# Mutations in a minibinder against a Melainabacteria carbonic anhydrase

A loop tryptophan, with a phenylalanine and a proline close by, marked the site addressed by a 67-residue minibinder on carbonic anhydrase from Candidatus Melainabacteria. All structures and binding effects described here were computed, and none was measured.

Target sequence: MTMNIPPPLRGDEKYRDLLIHIESIPDVPVQWKGTPIESFIMAQNFGWPIQGSGKVELLISTCIEFRYALPIPRMYAYVIRRASGRVLGSEFSVGYTMAQGVKYLALIGHNDCGMAKALTNAPRVVAALVEQGWDADLAQQYVENQLKRHAINDELDALREEFIRLKRVFRKLLIAPLFVCLHDSKLYVPAWYDSLNTELDAEEPNAPRDLIENLL

Starting binder: MNFEQYRDYPLTPEAMNYLASGIEEYKKAGNERKFRWFRDFYRTLYRRYGRDPRFREKFEYARRFIR

Predicted complex (target, then binder):
Amino acid sequence: MTMNIPPPLRGDEKYRDLLIHIESIPDVPVQWKGTPIESFIMAQNFGWPIQGSGKVELLISTCIEFRYALPIPRMYAYVIRRASGRVLGSEFSVGYTMAQGVKYLALIGHNDCGMAKALTNAPRVVAALVEQGWDADLAQQYVENQLKRHAINDELDALREEFIRLKRVFRKLLIAPLFVCLHDSKLYVPAWYDSLNTELDAEEPNAPRDLIENLL
Amino acid sequence: MNFEQYRDYPLTPEAMNYLASGIEEYKKAGNERKFRWFRDFYRTLYRRYGRDPRFREKFEYARRFIR
């Protein structure tokens, strides 16, 4: 007979078996060892020293969420912050940073993301834009269109979907999908990362044309 | 890196485990730059924590890879 334990109140508990806690070097995916990805994780998770070098090779993409902070010193990384943490619609920014020498992307999702309720909150966003002077019909259209880019159902599934998409768009970029649990503000590795990354690396070396055309 | 500003870093068992494993891993892998980084941080923390019962065994283990 199983014990009747009520479900946890915080979203990070539903991911317990789907995330890998980083306690030692073997917990870090081999591709990330010795890179700025590892250094960033250690700074976030353990408060370890990090220092900008003037040779910025890391791009950090994360949500607009304010309940955790990122320890990013001067000269360390480029940063994109967008609702839901999705990069979709900002591919030019990624490409631009790659032209400047970026080789690594930390793609960060988190539990209890407000964009999981974006559909429910959409009327309040429309109202806020109308209060700024937007035409009501145009504000409605804008918000409806933007929900395609930012609304999510499950935070970890959304991270997985965006990781797959970005691996196909940027074939040479090392993309590290990371998940923040708000209760401890630490970065976790999705349990699906190693096998999925191996599968994606085995795909054709060219980005799919239809995927690129959809960005135009 | 100037580790002196981190001499009072609040070391935890998790962080110590990672430090010790990194010293071993990067020494064995021949990654001299990362090994020296971990070694220097180890030496900075050793002054405060080297005799702390919580961490003494991990410091001793990691010392095997340091010259």

In the starting model, binder Tyr9, Tyr18, Leu19, Trp37, Phe38 and Phe41 surrounded that tryptophan, target Trp48. The binder's N-terminal loop lay against target Pro49, while its first helix ran past target Phe46, Ile25 and Glu38. Each candidate was built from and compared with the reference, the best design up to that point.

## Gly22Ser + Trp37Phe

With Gly22Ser + Trp37Phe present, the binder's hold was predicted to loosen. In helix 1, serine lost glycine's faint contact with target Ile25. In helix 2, the smaller ring kept target Pro49 but exchanged Trp48 for Gln51. Binder Ala15 and Tyr18 also left target Phe46. Neither mutation could be blamed alone.

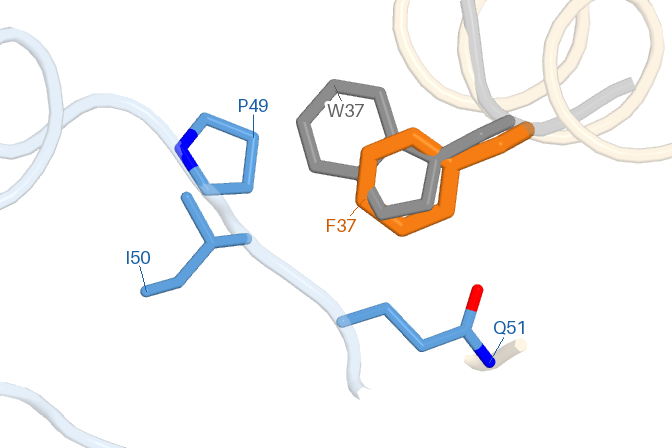
Trp37Phe near target Pro49, Ile50 and Gln51, with the old binder overlaid on the new pose (old side chain gray, new orange, target blue). The close-ups each come from a single predicted structure, whose polar contacts are dashed; the discussion ignores those that don't recur across predictions.

## Phe38Lys

Phe38Lys was predicted to be highly detrimental to binding. The helix 2 phenylalanine had rested against target Trp48, and the candidate could not be placed reliably. A charge was probably costly in this nonpolar cluster.

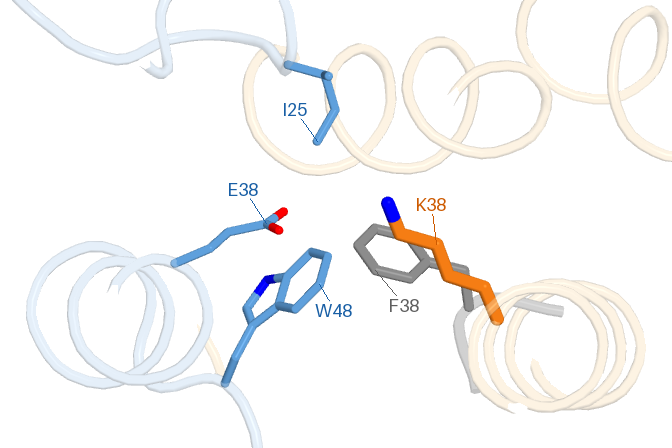
Phe38Lys overlaid on the earlier pose, with target Ile25, Glu38 and Trp48.

## Phe41Tyr

For Phe41Tyr, computed binding deteriorated sharply. This helix 2 ring had contacted target Trp48 and Pro49, and no dependable complex emerged after the change. Tyrosine adds only a hydroxyl, which may have lacked either room or a hydrogen-bond partner.

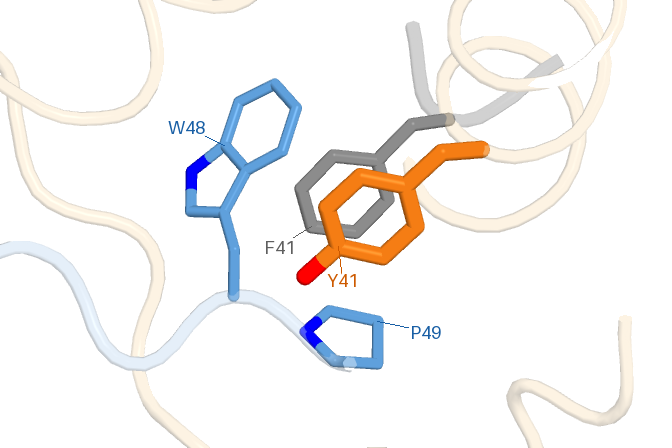
Phe41Tyr beside target Trp48 and Pro49.

## Tyr18Phe + Phe38Ile + Phe41Tyr

The Tyr18Phe + Phe38Ile + Phe41Tyr candidate was predicted to bind far less tightly than the reference. It removed the helix 1 hydroxyl that had bonded to target Glu38 and altered the helix 2 packing around target Trp48. Its placement was uncertain, and Phe41Tyr alone might have sufficed for the loss.

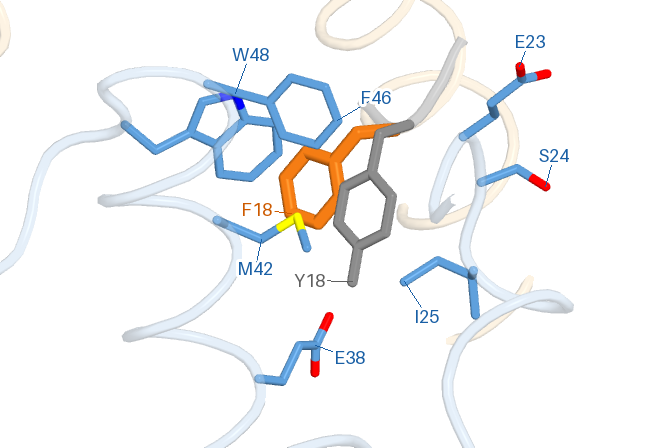
Tyr18Phe overlaid on the earlier pose, near target Ile25, Glu38, Met42 and Trp48.

## Ala15Ser + Tyr26Lys + Trp37Phe

The binder carrying Ala15Ser + Tyr26Lys + Trp37Phe fell far below the reference in modelled binding. Binder Tyr26 had hydrogen-bonded to target Glu38 and the Gly34 backbone, while Ala15 and Trp37 had touched target Phe46 and Trp48, respectively. No trustworthy arrangement remained to show which loss mattered.

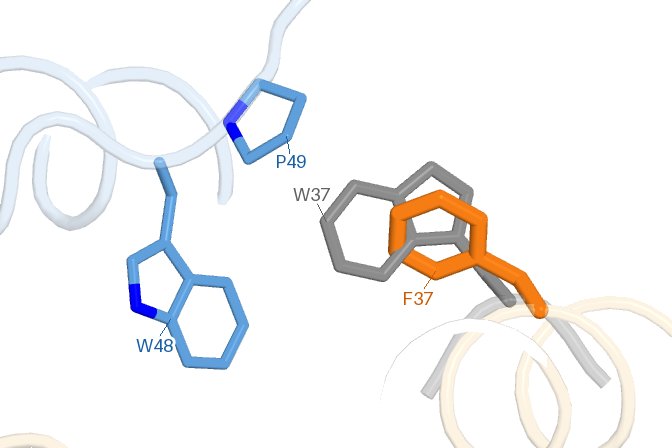
Trp37Phe overlaid on the earlier pose, with target Trp48 and Pro49.

## Ala15Arg

Following Ala15Arg, the binder was expected to bind more weakly. The helix 1 arginine retained alanine's contact with target Phe46 and added a hydrogen bond to its backbone. However, binder Tyr9 left that residue, and binder Met1 and Phe3 left target Pro49. The long side chain may have disturbed the N-terminal loop.

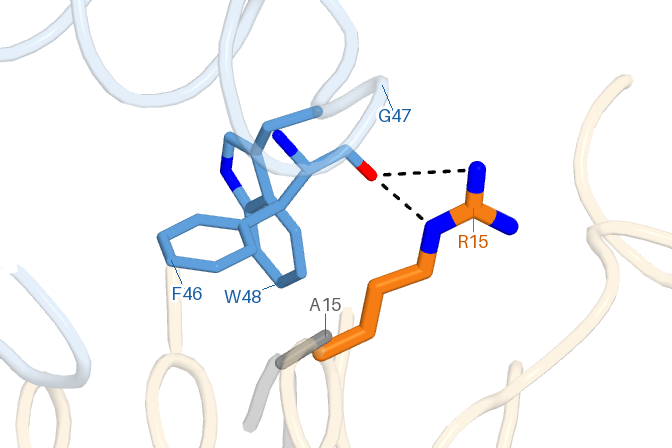
Ala15Arg beside target Phe46, Gly47 and Trp48.

## Phe38Ala

With Phe38Ala in place, the predicted hold loosened greatly. Alanine removed the ring that had met target Trp48, leaving no well-defined complex. Together with the lysine result, this suggested that position 38 needed nonpolar bulk as well as neutrality.

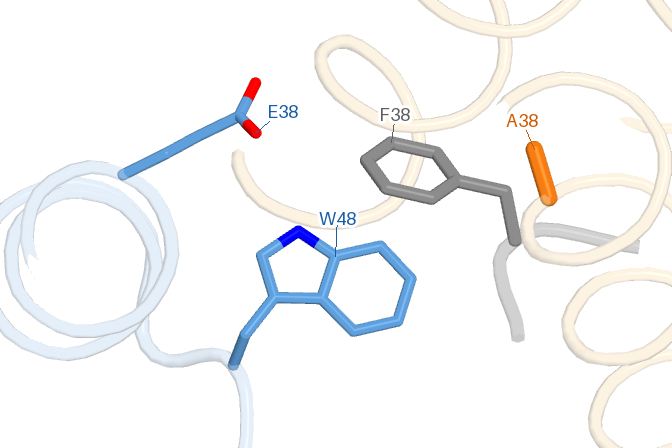
Phe38Ala with target Glu38 and Trp48.

## Phe3Ile

Applied to this binder, Phe3Ile was predicted to be detrimental. The loop phenylalanine had lain against target Pro49, whereas isoleucine made no lasting contact, and binder Tyr9 also lost target Trp48. Flat aromatic rings often stack well on proline, which a branched chain may have failed to reproduce.

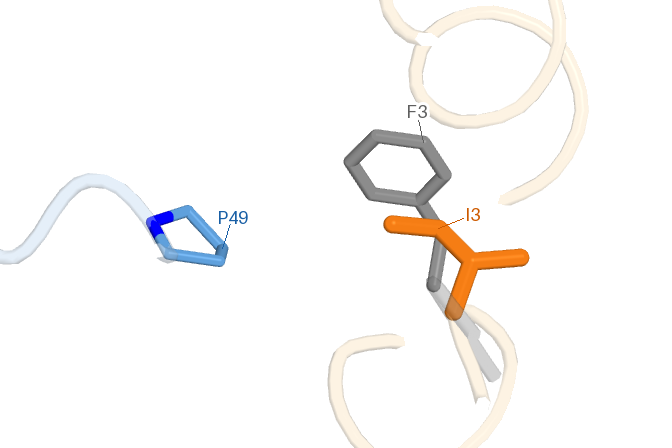
Phe3Ile with target Pro49.

## Tyr6Phe

For Tyr6Phe, predicted binding improved, and the candidate became the reference. The loop ring stayed on target Pro49 without its hydroxyl. Binder Tyr9 shifted from target Phe46 and Gly47 toward Pro49, and binder Lys34 gained a salt bridge with target Glu38. Either the less polar ring or these adjustments could have helped.

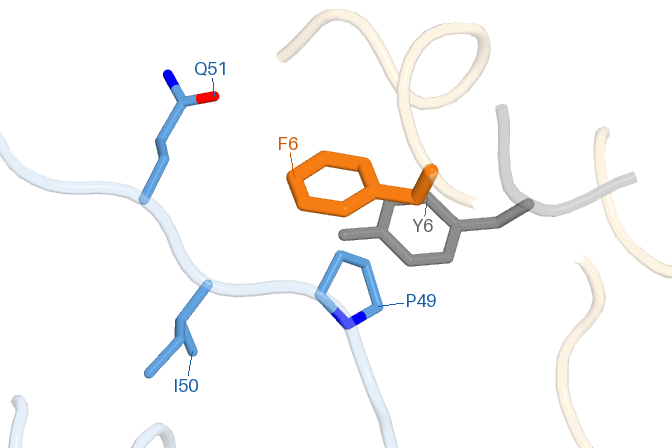
Tyr6Phe near target Pro49, Ile50 and Gln51.

## Tyr18Ile + Phe41Ile

The Tyr18Ile + Phe41Ile candidate was computed to bind more tightly, and both mutations were carried forward. Ile18 lost the hydrogen bond to target Glu38 but still met target Ile25, Met42, Phe46 and Trp48. Ile41 kept target Trp48 and released Pro49, while binder Phe6 and Gln5 reached those residues, respectively. The smaller side chains may have let the loop settle differently, though their effects were not separated.

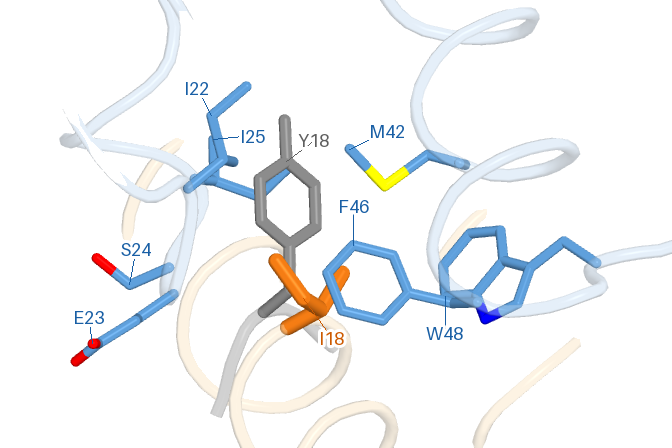
Tyr18Ile among target Ile25, Met42, Phe46 and Trp48.

## Phe6Lys + Ile18Glu + Glu25Lys

Carrying Phe6Lys + Ile18Glu + Glu25Lys, the binder greatly underperformed the reference in predicted binding and had no reliable placement. Charges replaced nonpolar side chains beside target Trp48, and lysine replaced the glutamate that had paired with target Lys33. Both buried charge and repulsion were plausible causes.

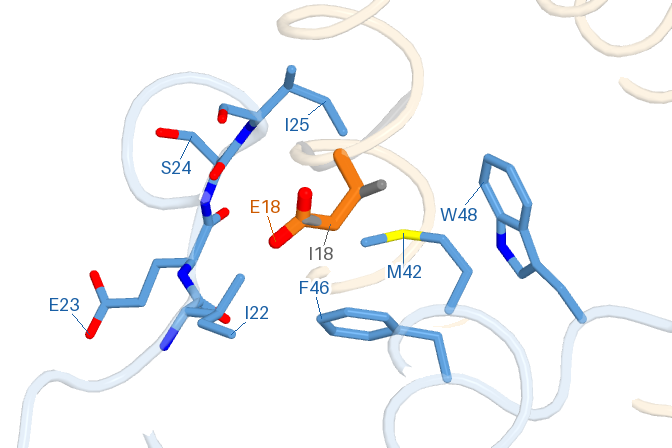
Ile18Glu overlaid on the earlier pose, near target Ile25, Met42, Phe46 and Trp48.

## Ile41Ser

After Ile41Ser, modelled binding was weaker. Serine only grazed target Trp48, where isoleucine had packed. Binder Leu19 gained contact with that ring, but apparently did not make up for the lost nonpolar surface.

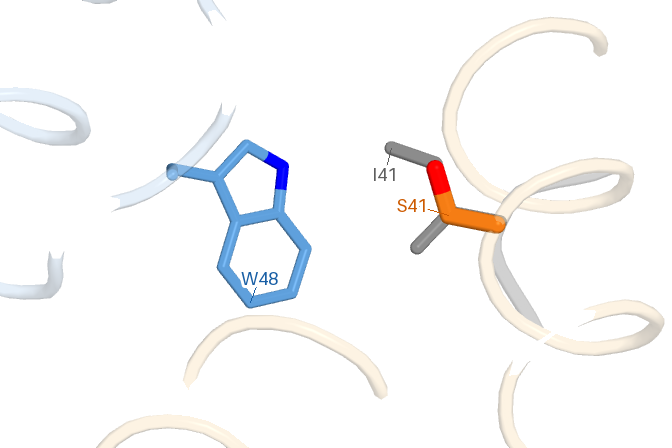
Ile41Ser beside target Trp48.

## Leu19Phe

Once Leu19Phe was introduced, the hold was predicted to loosen severely. In the reference, this helix 1 leucine only brushed target Trp48, yet the larger ring yielded no credible complex. Light contact perhaps did not mean free space, since phenylalanine could have crowded the interface or the binder's own helices.

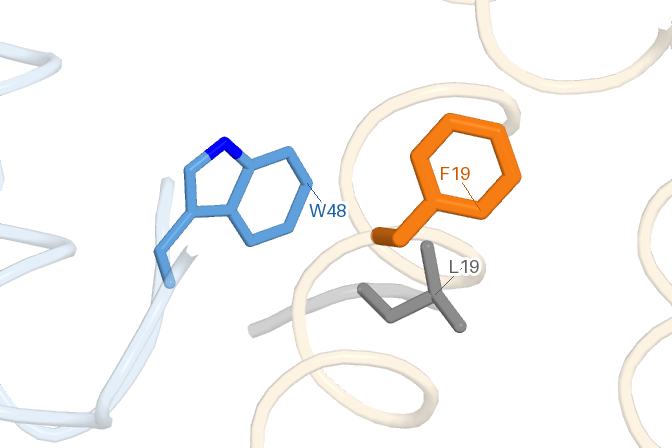
Leu19Phe with target Trp48.

## Gly22Ala

Gly22Ala was predicted to be strongly detrimental. The glycine had just skimmed target Ile25, and adding a methyl group left the binding geometry unresolved. Helix 1 probably had little clearance here, consistent with the earlier, milder loss in the candidate containing Gly22Ser.

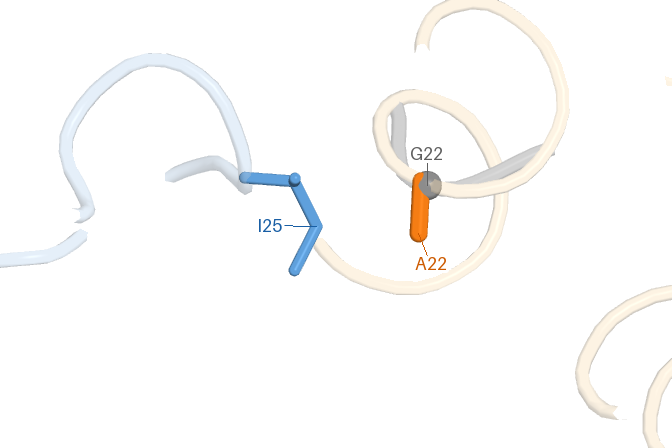
Gly22Ala overlaid on the earlier pose, beside target Ile25.

## Gln5Tyr + Tyr9Val + Arg33Glu

For Gln5Tyr + Tyr9Val + Arg33Glu, computed binding deteriorated greatly. In the binder's loop, Gln5 had touched target Pro49 and Tyr9 had spanned target Phe46 to Pro49. Arg33 in helix 2 had scarcely reached target Gly34. With no dependable model of the new complex, the cause remained open.

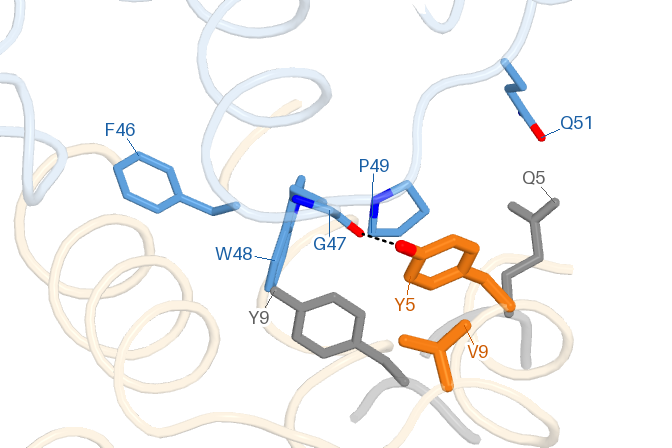
Gln5Tyr and Tyr9Val near target Phe46, Gly47, Trp48, Pro49 and Gln51.

## Tyr9Val + Glu14Gln + Asn17Tyr

The Tyr9Val + Glu14Gln + Asn17Tyr candidate was predicted to bind much less tightly, in no clear orientation. In helix 1, Glu14 had contacted target Phe46 and Asn17 had bonded to the backbone of target Glu23. Tyr9Val was shared with the previous candidate, suggesting that valine was too short, although it was never tested alone.

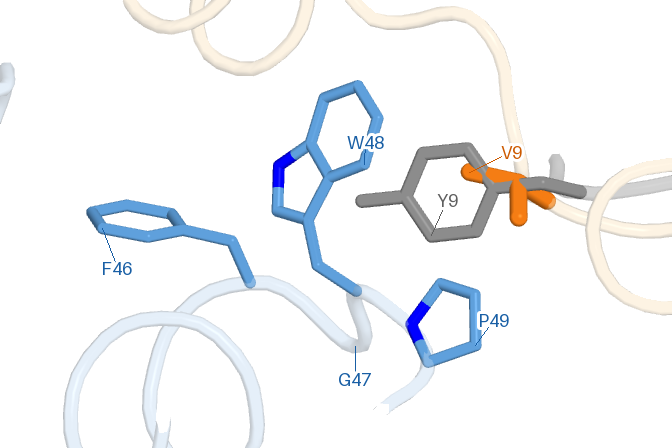
Tyr9Val beside target Phe46, Gly47, Trp48 and Pro49.

## Glu25Tyr

The binder carrying Glu25Tyr outperformed the reference in predicted binding and replaced it. This helix 1 position gave up its salt bridge with target Lys33, and the ring instead lay against both target Ile25 and Lys33. Covering their hydrocarbon surfaces may have been worth more than a charge pair competing with water.

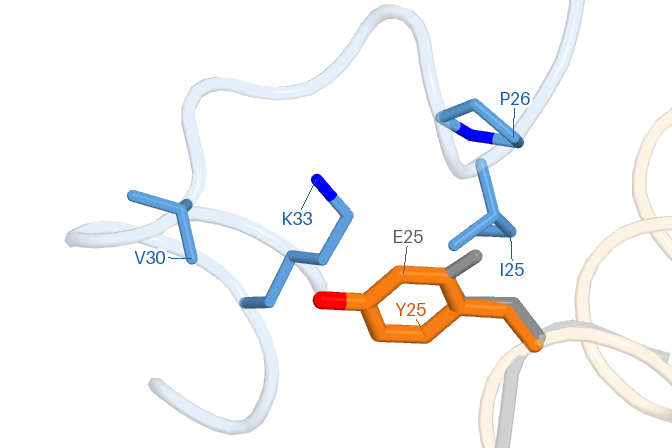
Glu25Tyr near target Ile25, Pro26, Val30 and Lys33.

## Ile18Tyr + Lys34Gln + Glu60Asp

Following Ile18Tyr + Lys34Gln + Glu60Asp, the binder was predicted to bind more strongly, and all three were kept. The restored Tyr18 regained target Ile22, Val28 and the hydrogen bond to Glu38. In helix 2, Gln34 traded lysine's salt bridge with target Glu38 for a hydrogen bond to target Gln51. Position 60, in helix 3, had no persistent target contact before or after, while binder Arg7 gained a backbone hydrogen bond with target Gly47. No single mutation could be credited.

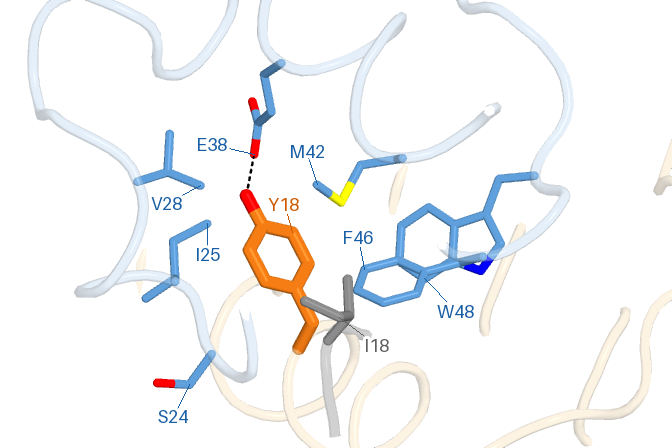
Ile18Tyr among target Ile25, Val28, Glu38, Met42, Phe46 and Trp48.

## Tyr6Phe + Glu25Tyr + Lys34Gln + Phe41Ile + Glu60Asp

That last candidate was the best overall. It carried these five net mutations, had a confidently modelled interface and was predicted to bind far better than the starting design.

Final binder: MNFEQFRDYPLTPEAMNYLASGIEYYKKAGNERQFRWFRDIYRTLYRRYGRDPRFREKFDYARRFIR

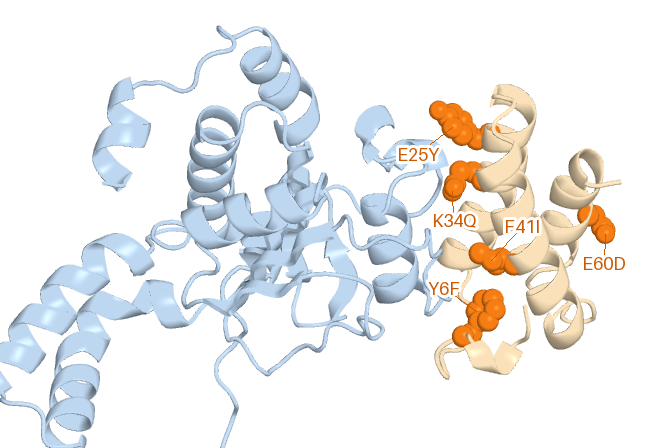
The final complex, with the target pale blue, the binder pale orange and side chains that differ from the start as orange spheres.

## What the predictions favored

The predictions favored a closely fitted nonpolar enclosure for target Trp48 and Pro49, formed by binder Phe6, Leu19, Trp37, Phe38 and a hydrophobic residue at position 41. Binder position 18 accommodated isoleucine or tyrosine, depending on accompanying mutations, with tyrosine joining binder Tyr26 in hydrogen bonding to target Glu38. Beside target Ile25 and Lys33, the preferred binder residues were glycine at 22 and tyrosine at 25. The binder's loop fared better with phenylalanine at 3 and, less certainly, tyrosine at 9.

The binder changes to avoid were charge or truncation at 38, hydroxyl-bearing side chains at 41, and added bulk at 15, 19 or 22. Charges at 6 and 18 also appeared unfavorable, though they were tested only in combination.